The starting design is an 83-residue minibinder that lies against a cupin domain-containing protein from Nitrobacteraceae, meeting mostly loops of the target with its first and third helices. Every structure and every effect on binding described here is a computational prediction, not a measurement.

Target sequence: MSVVRDNAEPLAIVFEDDGLVPNNILPFLVYQAAVKLDSRQPEETIERLFEANGWGGTWRNGVFDYLHYHATVHEVLGVARGSARVRFGGDHGQELEIKAGDVAILPAGTGHQRIKASADFCVIGAYPPGAKMEVTRATPENHAKALKTIPNVARPPADPVTGKNGALMPLWR

Starting binder: RSRRSVIQNFLQYFNQFVRNLYYDKLREVFRSGGIRRRSDEELERILFELLDELERDHPDEAEQLFDFFGDDEDAQELLRRRR

The predicted pose of the binder on its target:
Amino acid sequence: MSVVRDNAEPLAIVFEDDGLVPNNILPFLVYQAAVKLDSRQPEETIERLFEANGWGGTWRNGVFDYLHYHATVHEVLGVARGSARVRFGGDHGQELEIKAGDVAILPAGTGHQRIKASADFCVIGAYPPGAKMEVTRATPENHAKALKTIPNVARPPADPVTGKNGALMPLWR
Amino acid sequence: RSRRSVIQNFLQYFNQFVRNLYYDKLREVFRSGGIRRRSDEELERILFELLDELERDHPDEAEQLFDFFGDDEDAQELLRRRR
Repeated sequence: MSVVRDNAEPLAIVFEDDGLVPNNILPFLVYQAAVKLDSRQPEETIERLFEANGWGGTWRNGVFDYLHYHATVHEVLGVARGSARVRFGGDHGQELEIKAGDVAILPAGTGHQRIKASADFCVIGAYPPGAKMEVTRATPENHAKALKTIPNVARPPADPVTGKNGALMPLWR
Repeated sequence: RSRRSVIQNFLQYFNQFVRNLYYDKLREVFRSGGIRRRSDEELERILFELLDELERDHPDEAEQLFDFFGDDEDAQELLRRRR
């Protein structure tokens, strides 16, 4: 039985460049309650799902409490445990409540910052193949550098949740 | 910001961006409940050992880490204790 809810579709939000956080013309995507988590090993459920869809380099963590983005990689965050309020897209973006079973997919340059989290909050992060890892604080100098890098970040091979024919593919064309 | 929170921000950086370099140690620290069960002193010692190894073995990655935390006063205070 698939670990993904039948007919899972993401919400898509385009965050505009605000002069400090570049964001991306590609939409930020969030699947709400899309993963049927194993109550004992929810982390492994998400790790296997992402890896099966070609997203690797997995880690388990929270989300940093200061504003940051990644200029060189697209990132997926799957919530394995607990909940958090996270601001996506920088100061003019959106605060979203994310909880176990949710998946957020961040195009390169997407600002994010944890505002609050439950004590057990845990996300699984992953990246497309060939990712060059970095993390960037939102400054004018970093913004200028990021504008040269973000357009060159390759599209992923598949939607990390719904696969090769998943919603990310047409949305990130 | 508390000393523990600052230590956890650094350990989170290791776990996200240099995890492959220190897989075995980071896996143990970030097991469910691993952070919560450890004292501030234990976590600080783990962090300082990782920073020493990173500077010695991977200086470019260390520079990126220090740049990321460069204008965080609480992070700089923690790093001063390291010396």

On the binder's first helix, Gln12, Asn15 and Gln16 follow the target loop from Trp59 to Phe64, and Phe30 rests on Asn61 of that loop. Binder Tyr13 meets target Val135, while binder Phe17 spreads over target Phe64, His70 and Met133 to Val135. From the third helix, Phe68 lies against target Phe64, Tyr66, Val135 and Arg137, and the binder's nearby Asp71 forms a salt bridge with that arginine. This design is the first lead, and each mutant is built on the current lead and compared with it.

Carrying phenylalanine 17 to histidine and glutamine 64 to methionine, the binder is predicted to bind far worse than the current lead, with no reliable placement on the target. Binder Gln64 only grazes target Met133, whereas Phe17 covers a largely nonpolar patch. A polar histidine may suit that patch poorly, though the two mutations are not tested apart.

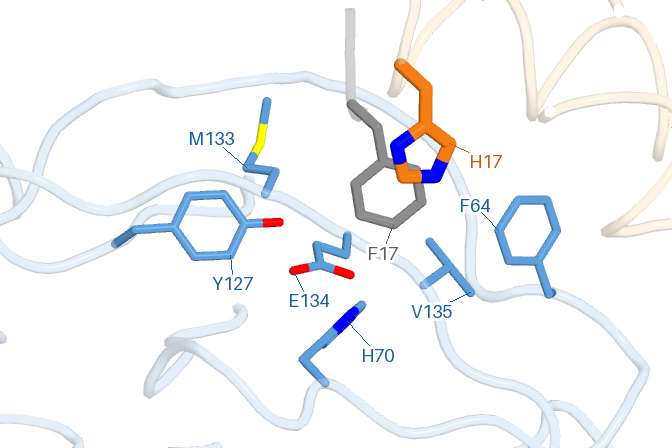
Phenylalanine 17 to histidine near target Phe64, His70, Met133 and Val135, with the old side chain gray, the new one orange and target residues blue. Throughout, dashed lines are the polar contacts of just the one model drawn; the text follows the consensus of the predictions, so the two can differ.

Glutamine 12 to glutamate together with phenylalanine 68 to glutamine probably impairs binding severely, and the model finds no convincing pose. Glutamate cannot donate a hydrogen bond as Gln12 can to the backbone of target Gly62, and glutamine lacks the ring that Phe68 sets among target Phe64, Tyr66 and Val135. Either loss could be responsible.

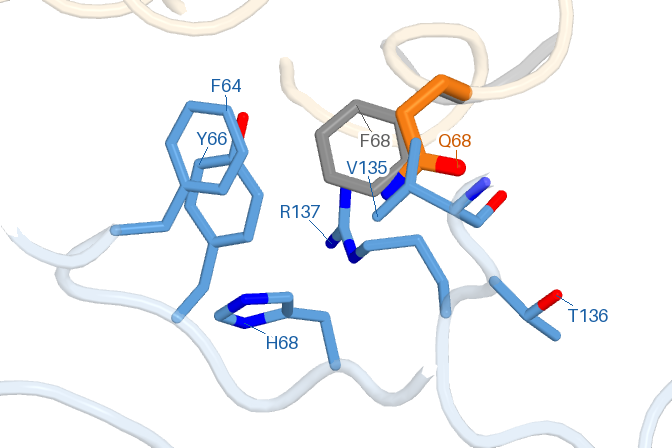
Phenylalanine 68 to glutamine, with the mutant laid onto the lead's pose beside target Phe64, Tyr66, Val135 and Arg137.

For glutamine 12 to methionine, the computed change in binding is an increase. Position 12, on the first helix, gives up its hydrogen bonds to target Asn61 and Gly62 and instead lies along the whole stretch from Asn61 to Phe64. Binder Arg1 also settles against target Tyr66. A flexible, nonpolar side chain seems to serve this loop better than an amide does. This mutant becomes the current lead.

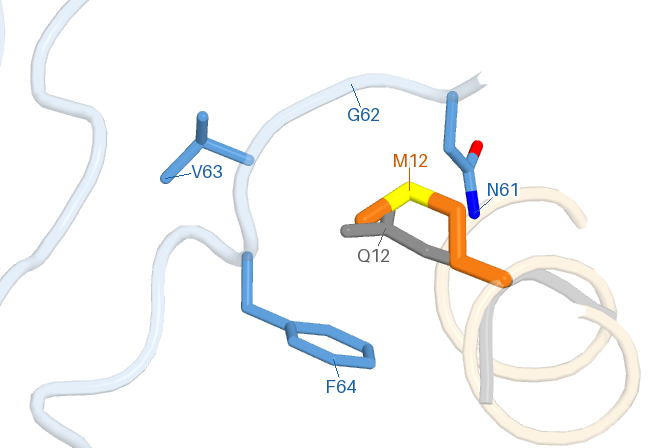
Glutamine 12 to methionine beside target Asn61, Gly62, Val63 and Phe64.

With phenylalanine 30 to asparagine and arginine 31 to tryptophan, the binder is expected to bind worse than the current lead. Position 30, at the end of the first helix, loses its hold on target Asn61, while the new tryptophan in the following loop reaches target Arg60 and Asn61. Moving the aromatic ring one position along apparently does not make up the loss, even with binder Tyr13 and Gln16 gaining contacts. Neither mutation is kept.

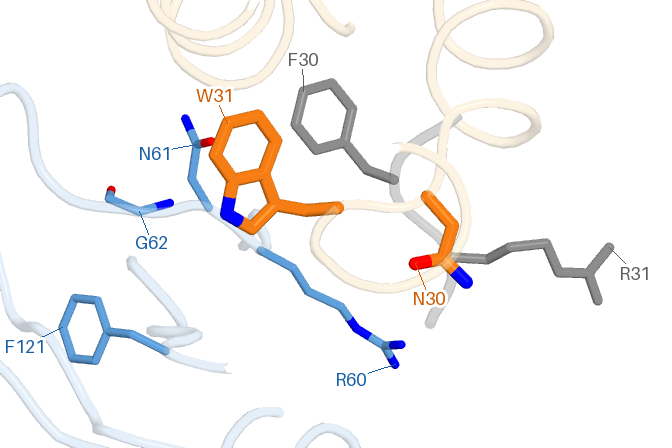
Phenylalanine 30 to asparagine and arginine 31 to tryptophan near target Arg60 and Asn61, with the old binder laid onto the new pose.

Tyrosine 13 to aspartate is predicted to weaken binding greatly, leaving the binder without a well-defined position. The tyrosine on the first helix leans on target Val135. Aspartate is short and charged, so it likely removes that nonpolar contact and brings a carboxylate to a surface that cannot replace its surrounding water.

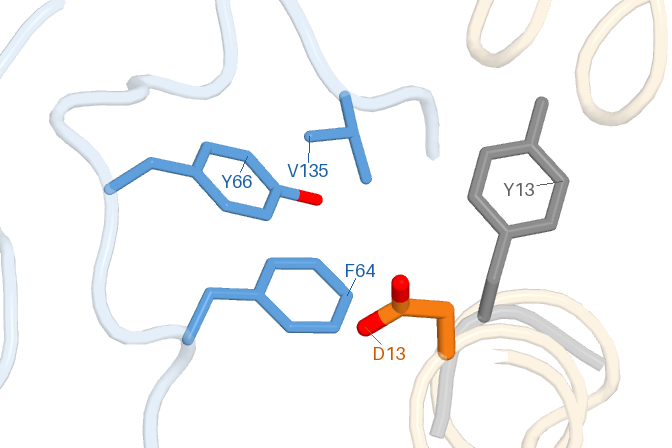
Tyrosine 13 to aspartate near target Phe64, Tyr66 and Val135.

For arginine 36 to proline, the modelled effect is a decrease in binding. This loop position brushes target Asp120 before the change, and Ala119 and Asp120 after it, so the contacts explain little. Proline may constrain the loop awkwardly, or the positive charge near the target's aspartate may be missed.

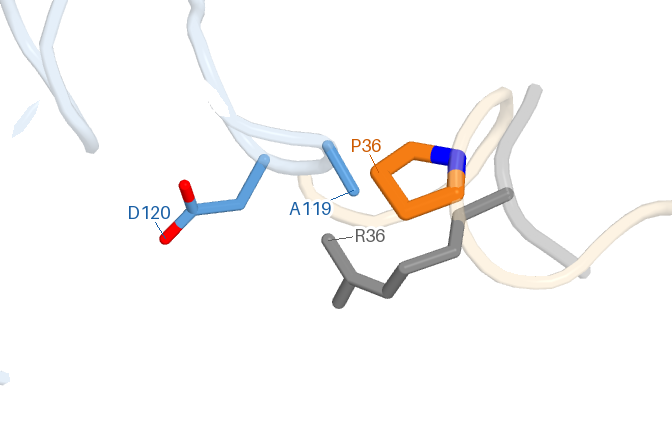
Arginine 36 to proline beside target Ala119 and Asp120.

Carrying arginine 1 to lysine and phenylalanine 69 to tyrosine, the binder is computed to bind much worse than the current lead, and its pose becomes uncertain. The terminal Arg1 forms a salt bridge with target Asp65 and lies on Tyr66, which Phe69 of the binder's third helix also touches. Lysine keeps the charge but loses the flat guanidinium group, and tyrosine adds a hydroxyl. Both changes look mild, and either could disturb the fit around target Tyr66.

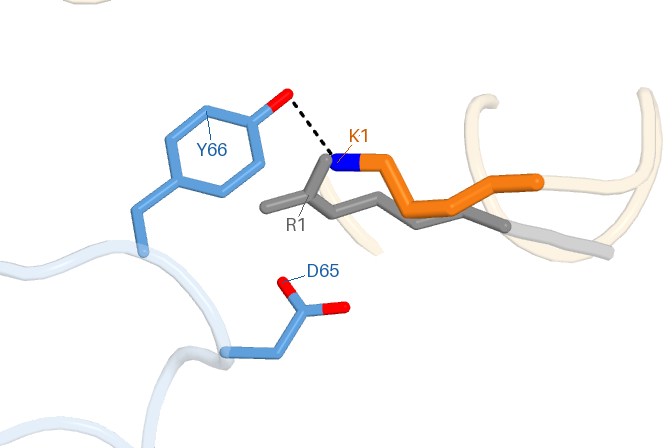
Arginine 1 to lysine beside target Asp65 and Tyr66.

Phenylalanine 17 to isoleucine combined with isoleucine 35 to phenylalanine improves predicted binding by a wide margin. Ile17 keeps the contacts with target Met133, Glu134 and Val135 but no longer reaches Phe64 or His70, and the new Phe35 in the loop only skims target Asn61. Binder Tyr13 now meets target Phe64, Arg19 bonds to the backbone of target Gly57, and Met12 leaves target Asn61. A smaller nonpolar residue at 17 may let the helix seat better, although the credit cannot be divided. Both mutations enter the current lead.

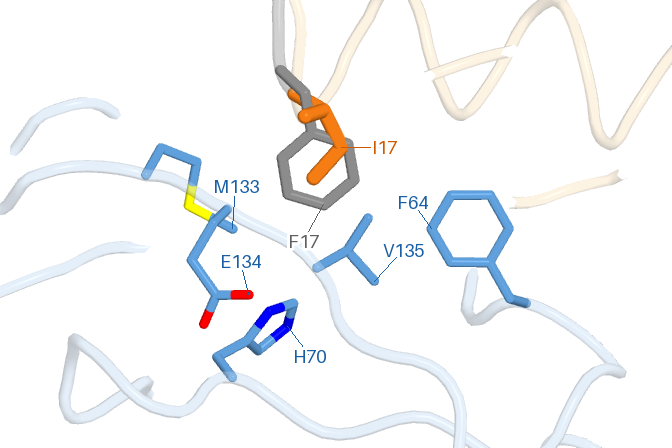
Phenylalanine 17 to isoleucine among target Phe64, His70, Met133, Glu134 and Val135.

For methionine 12 to glutamine, the predicted change in binding is a large decrease. The restored glutamine hydrogen-bonds to target Asn61 and the Gly62 backbone and touches Trp59 and Phe64, but loses methionine's packing on Gly62 and Val63. Binder Gln16 trades its own bond to target Gly62 for bonds to His70 and Glu75. Extra hydrogen bonds do not appear to replace the nonpolar fit, and Met12 stays.

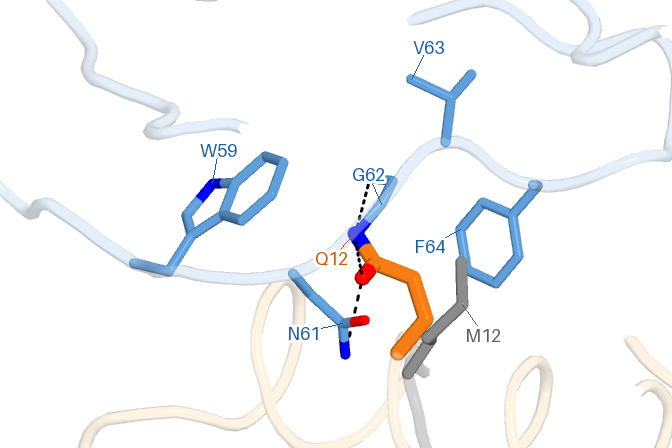
Methionine 12 to glutamine beside target Trp59 and Asn61 to Phe64.

With methionine 12 to glutamine and tyrosine 23 to glutamate, the binder is expected to bind about as well as the current lead. Gln12 makes the same contacts as in the previous mutant, and binder Gln16 again leaves target Gly62, this time for Glu75 and Tyr127. Position 23, on the first helix, has no lasting contact with the target in either form. Glutamate there seems to offset the cost of Gln12, but the contacts do not show how. The lead is unchanged.

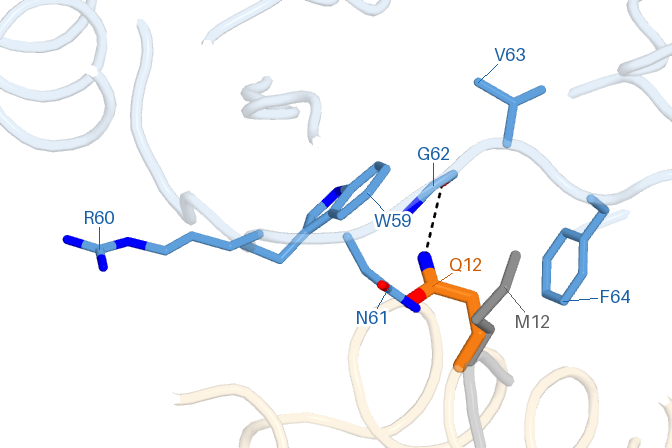
Methionine 12 to glutamine along the target loop from Trp59 to Phe64.

Asparagine 15 to alanine probably impairs binding in the model. The asparagine on the first helix hydrogen-bonds to the backbone of target Arg60, whereas alanine makes only glancing contact with target Trp59 and Asn61. The lost bond is the likely cost, and a new contact between binder Gln16 and target Asn61 does not repay it.

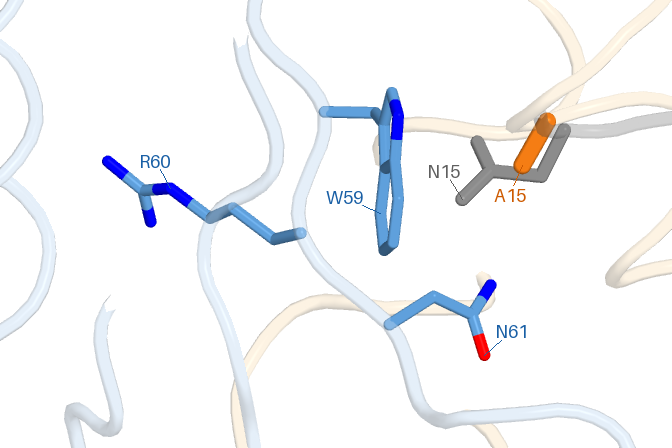
Asparagine 15 to alanine near target Trp59, Arg60 and Asn61.

For phenylalanine 69 to leucine, the computed result is a steep drop in binding, with no dependable pose. The binder's Phe69 rests against target Tyr66. Leucine is also nonpolar, so hydrophobicity alone seems insufficient, and the size and flat shape of the ring probably matter, either to this contact or to the binder's own fold.

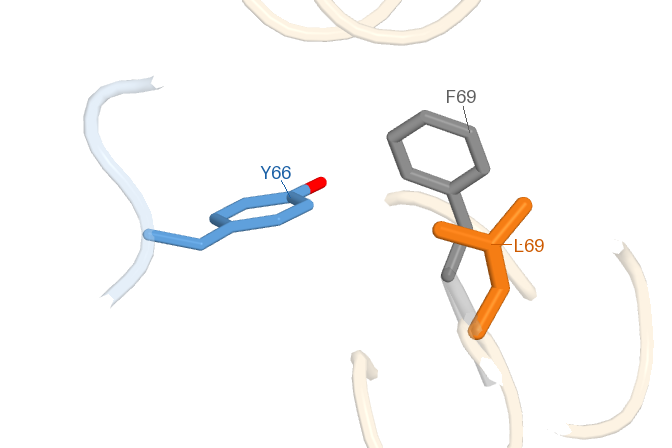
Phenylalanine 69 to leucine beside target Tyr66.

Carrying methionine 12 to glutamine and arginine 83 to lysine, the binder is predicted to bind far worse than the current lead. Gln12 bonds to target Asn61, but neither it nor binder Gln16 now bonds to the target's Gly62 backbone. Position 83, the binder's last residue, stays clear of the target. The outcome resembles that of Gln12 alone, which points to the loss of methionine as the main cause.

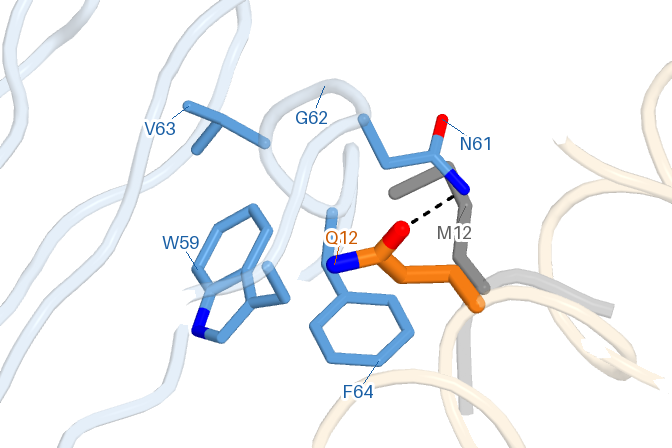
Methionine 12 to glutamine near target Trp59, Asn61, Gly62 and Phe64.

Methionine 12 to isoleucine paired with arginine 19 to isoleucine is expected to impair binding badly, and the complex cannot be placed with confidence. A shorter, branched side chain may not follow target Gly62 to Phe64 as methionine does. Further along the helix, isoleucine cannot make Arg19's hydrogen bond to the backbone of target Gly57. The share of each is unknown.

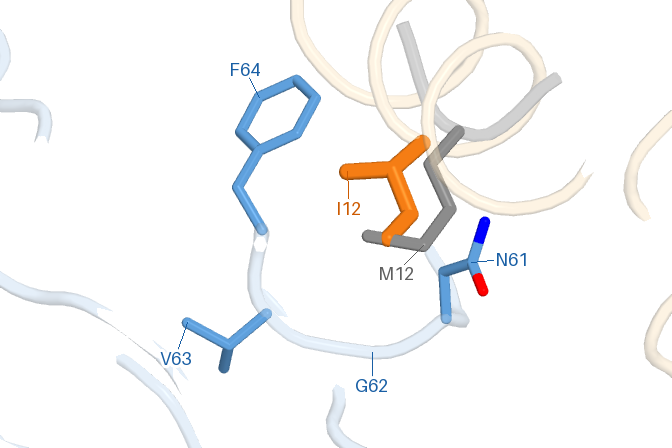
Methionine 12 to isoleucine beside target Asn61 to Phe64.

For asparagine 9 to aspartate, the modelled change in binding is a large decrease. Asn9, early in the first helix, hydrogen-bonds to target Asp65 and touches Tyr66, while aspartate retains only a faint contact with target Phe64. The shape is almost identical, so the likely cause is that a hydrogen-bond donor has become a negative charge facing another. Binder Arg19 also loses its bond to target Gly57.

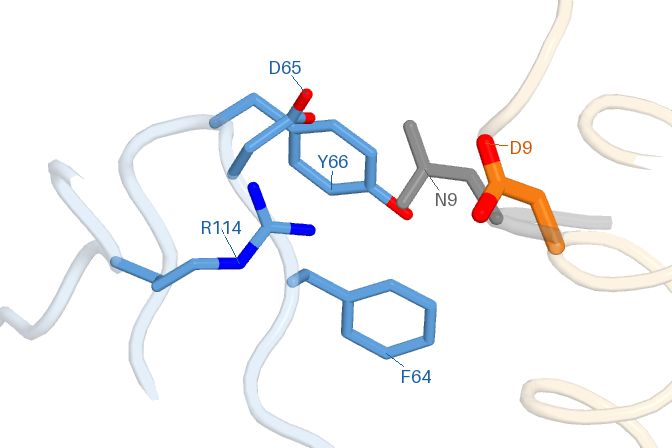
Asparagine 9 to aspartate near target Phe64, Asp65, Tyr66 and Arg114.

With valine 18 to leucine and asparagine 20 to proline, the binder is computed to bind better than the current lead. Neither position on the first helix holds a steady contact with the target before or after, so the interface offers no explanation. Leucine favors a helix more than valine does and proline tends to bend one, so the effect may come through the binder's own shape. Both mutations are carried forward.

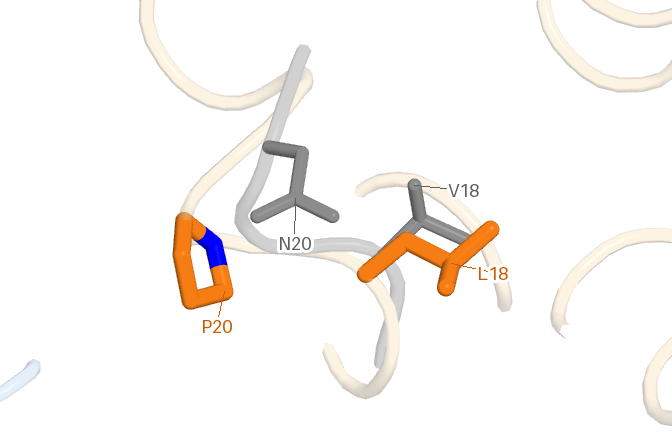
Valine 18 to leucine and asparagine 20 to proline, with no target residue close enough to be drawn.

Tyrosine 13 to lysine together with arginine 36 to phenylalanine sharply reduces predicted binding, and no trustworthy pose emerges. In the lead, Tyr13 lies on both Phe64 and Val135 of the target, while Arg36 sits at the fringe by target Ala119 and Asp120. A charge at 13 plausibly spoils the nonpolar contact, as aspartate seems to, but losing Arg36 is also costly in the proline mutant and may contribute.

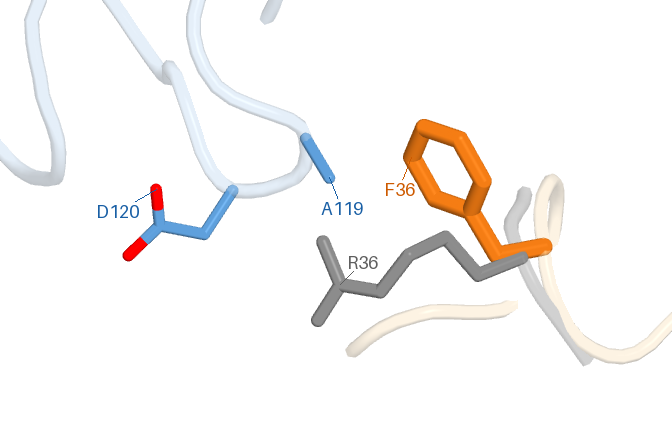
Arginine 36 to phenylalanine near target Ala119 and Asp120, with the mutant laid onto the lead's pose.

For asparagine 15 to glutamine with aspartate 71 to glutamine, the predicted change in binding is a large decrease. Gln15 keeps the bond to the backbone of target Arg60 and adds contacts with Trp59 and Asn61. The neutral Gln71 loses the salt bridge to target Arg137, and binder Arg1 and Asn9 both come away from target Tyr66. The lost charge pair is a natural suspect, though the longer side chain at 15 could also shift the helix.

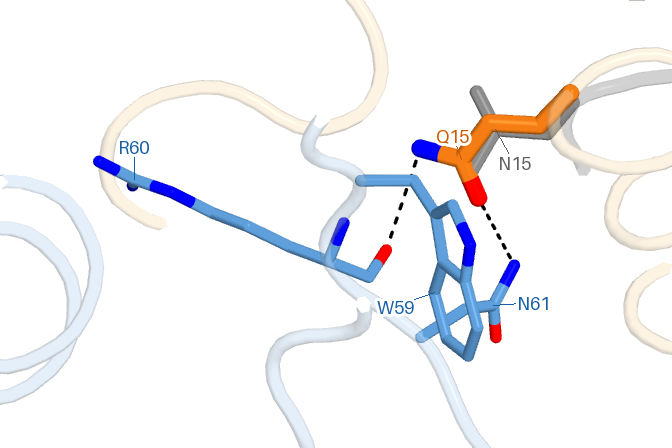
Asparagine 15 to glutamine beside target Trp59, Arg60 and Asn61.

The best design overall is the lead that combines glutamine 12 to methionine, phenylalanine 17 to isoleucine, valine 18 to leucine, asparagine 20 to proline and isoleucine 35 to phenylalanine. It is predicted to bind far better than the start, with a confidently modelled interface.

Final binder: RSRRSVIQNFLMYFNQILRPLYYDKLREVFRSGGFRRRSDEELERILFELLDELERDHPDEAEQLFDFFGDDEDAQELLRRRR

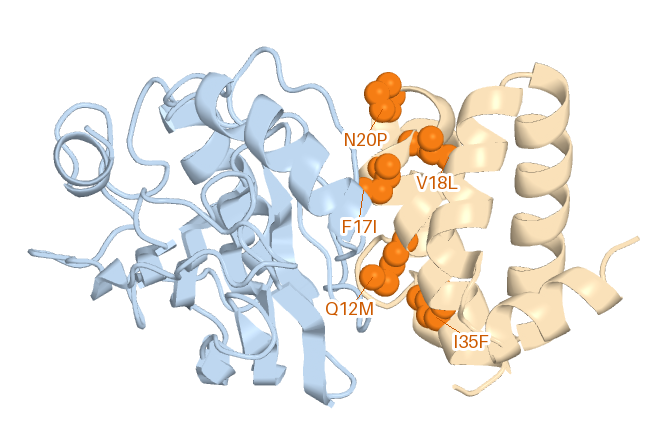
The whole final complex, with the target pale blue, the binder pale orange and the side chains that differ from the start as orange spheres.

The predictions favor a binder that covers the target's Phe64, Tyr66 and Val135 with well-fitted nonpolar side chains. That means methionine at binder position 12, tyrosine at 13, and phenylalanine at 68 and 69. Isoleucine suits position 17, although its gain comes jointly with Phe35, just as Leu18 and Pro20 help as a pair away from the interface.

Around this center, the predictions favor polar partners matched to the target. Binder Asn9 and Arg1 address target Asp65, Asn15 and Arg19 bond to the target's backbone at Arg60 and Gly57, and Asp71 pairs with target Arg137. Of these, only Asn9 and Asn15 are tested singly. Binder Phe30 and Arg36 also appear worth keeping. The changes to avoid are a charge at 13, a negative charge at 9, and loss of the ring at 69 or the hydrogen bond at 15. Glutamine at 12 is usually predicted to bind worse than methionine, despite the hydrogen bonds it adds.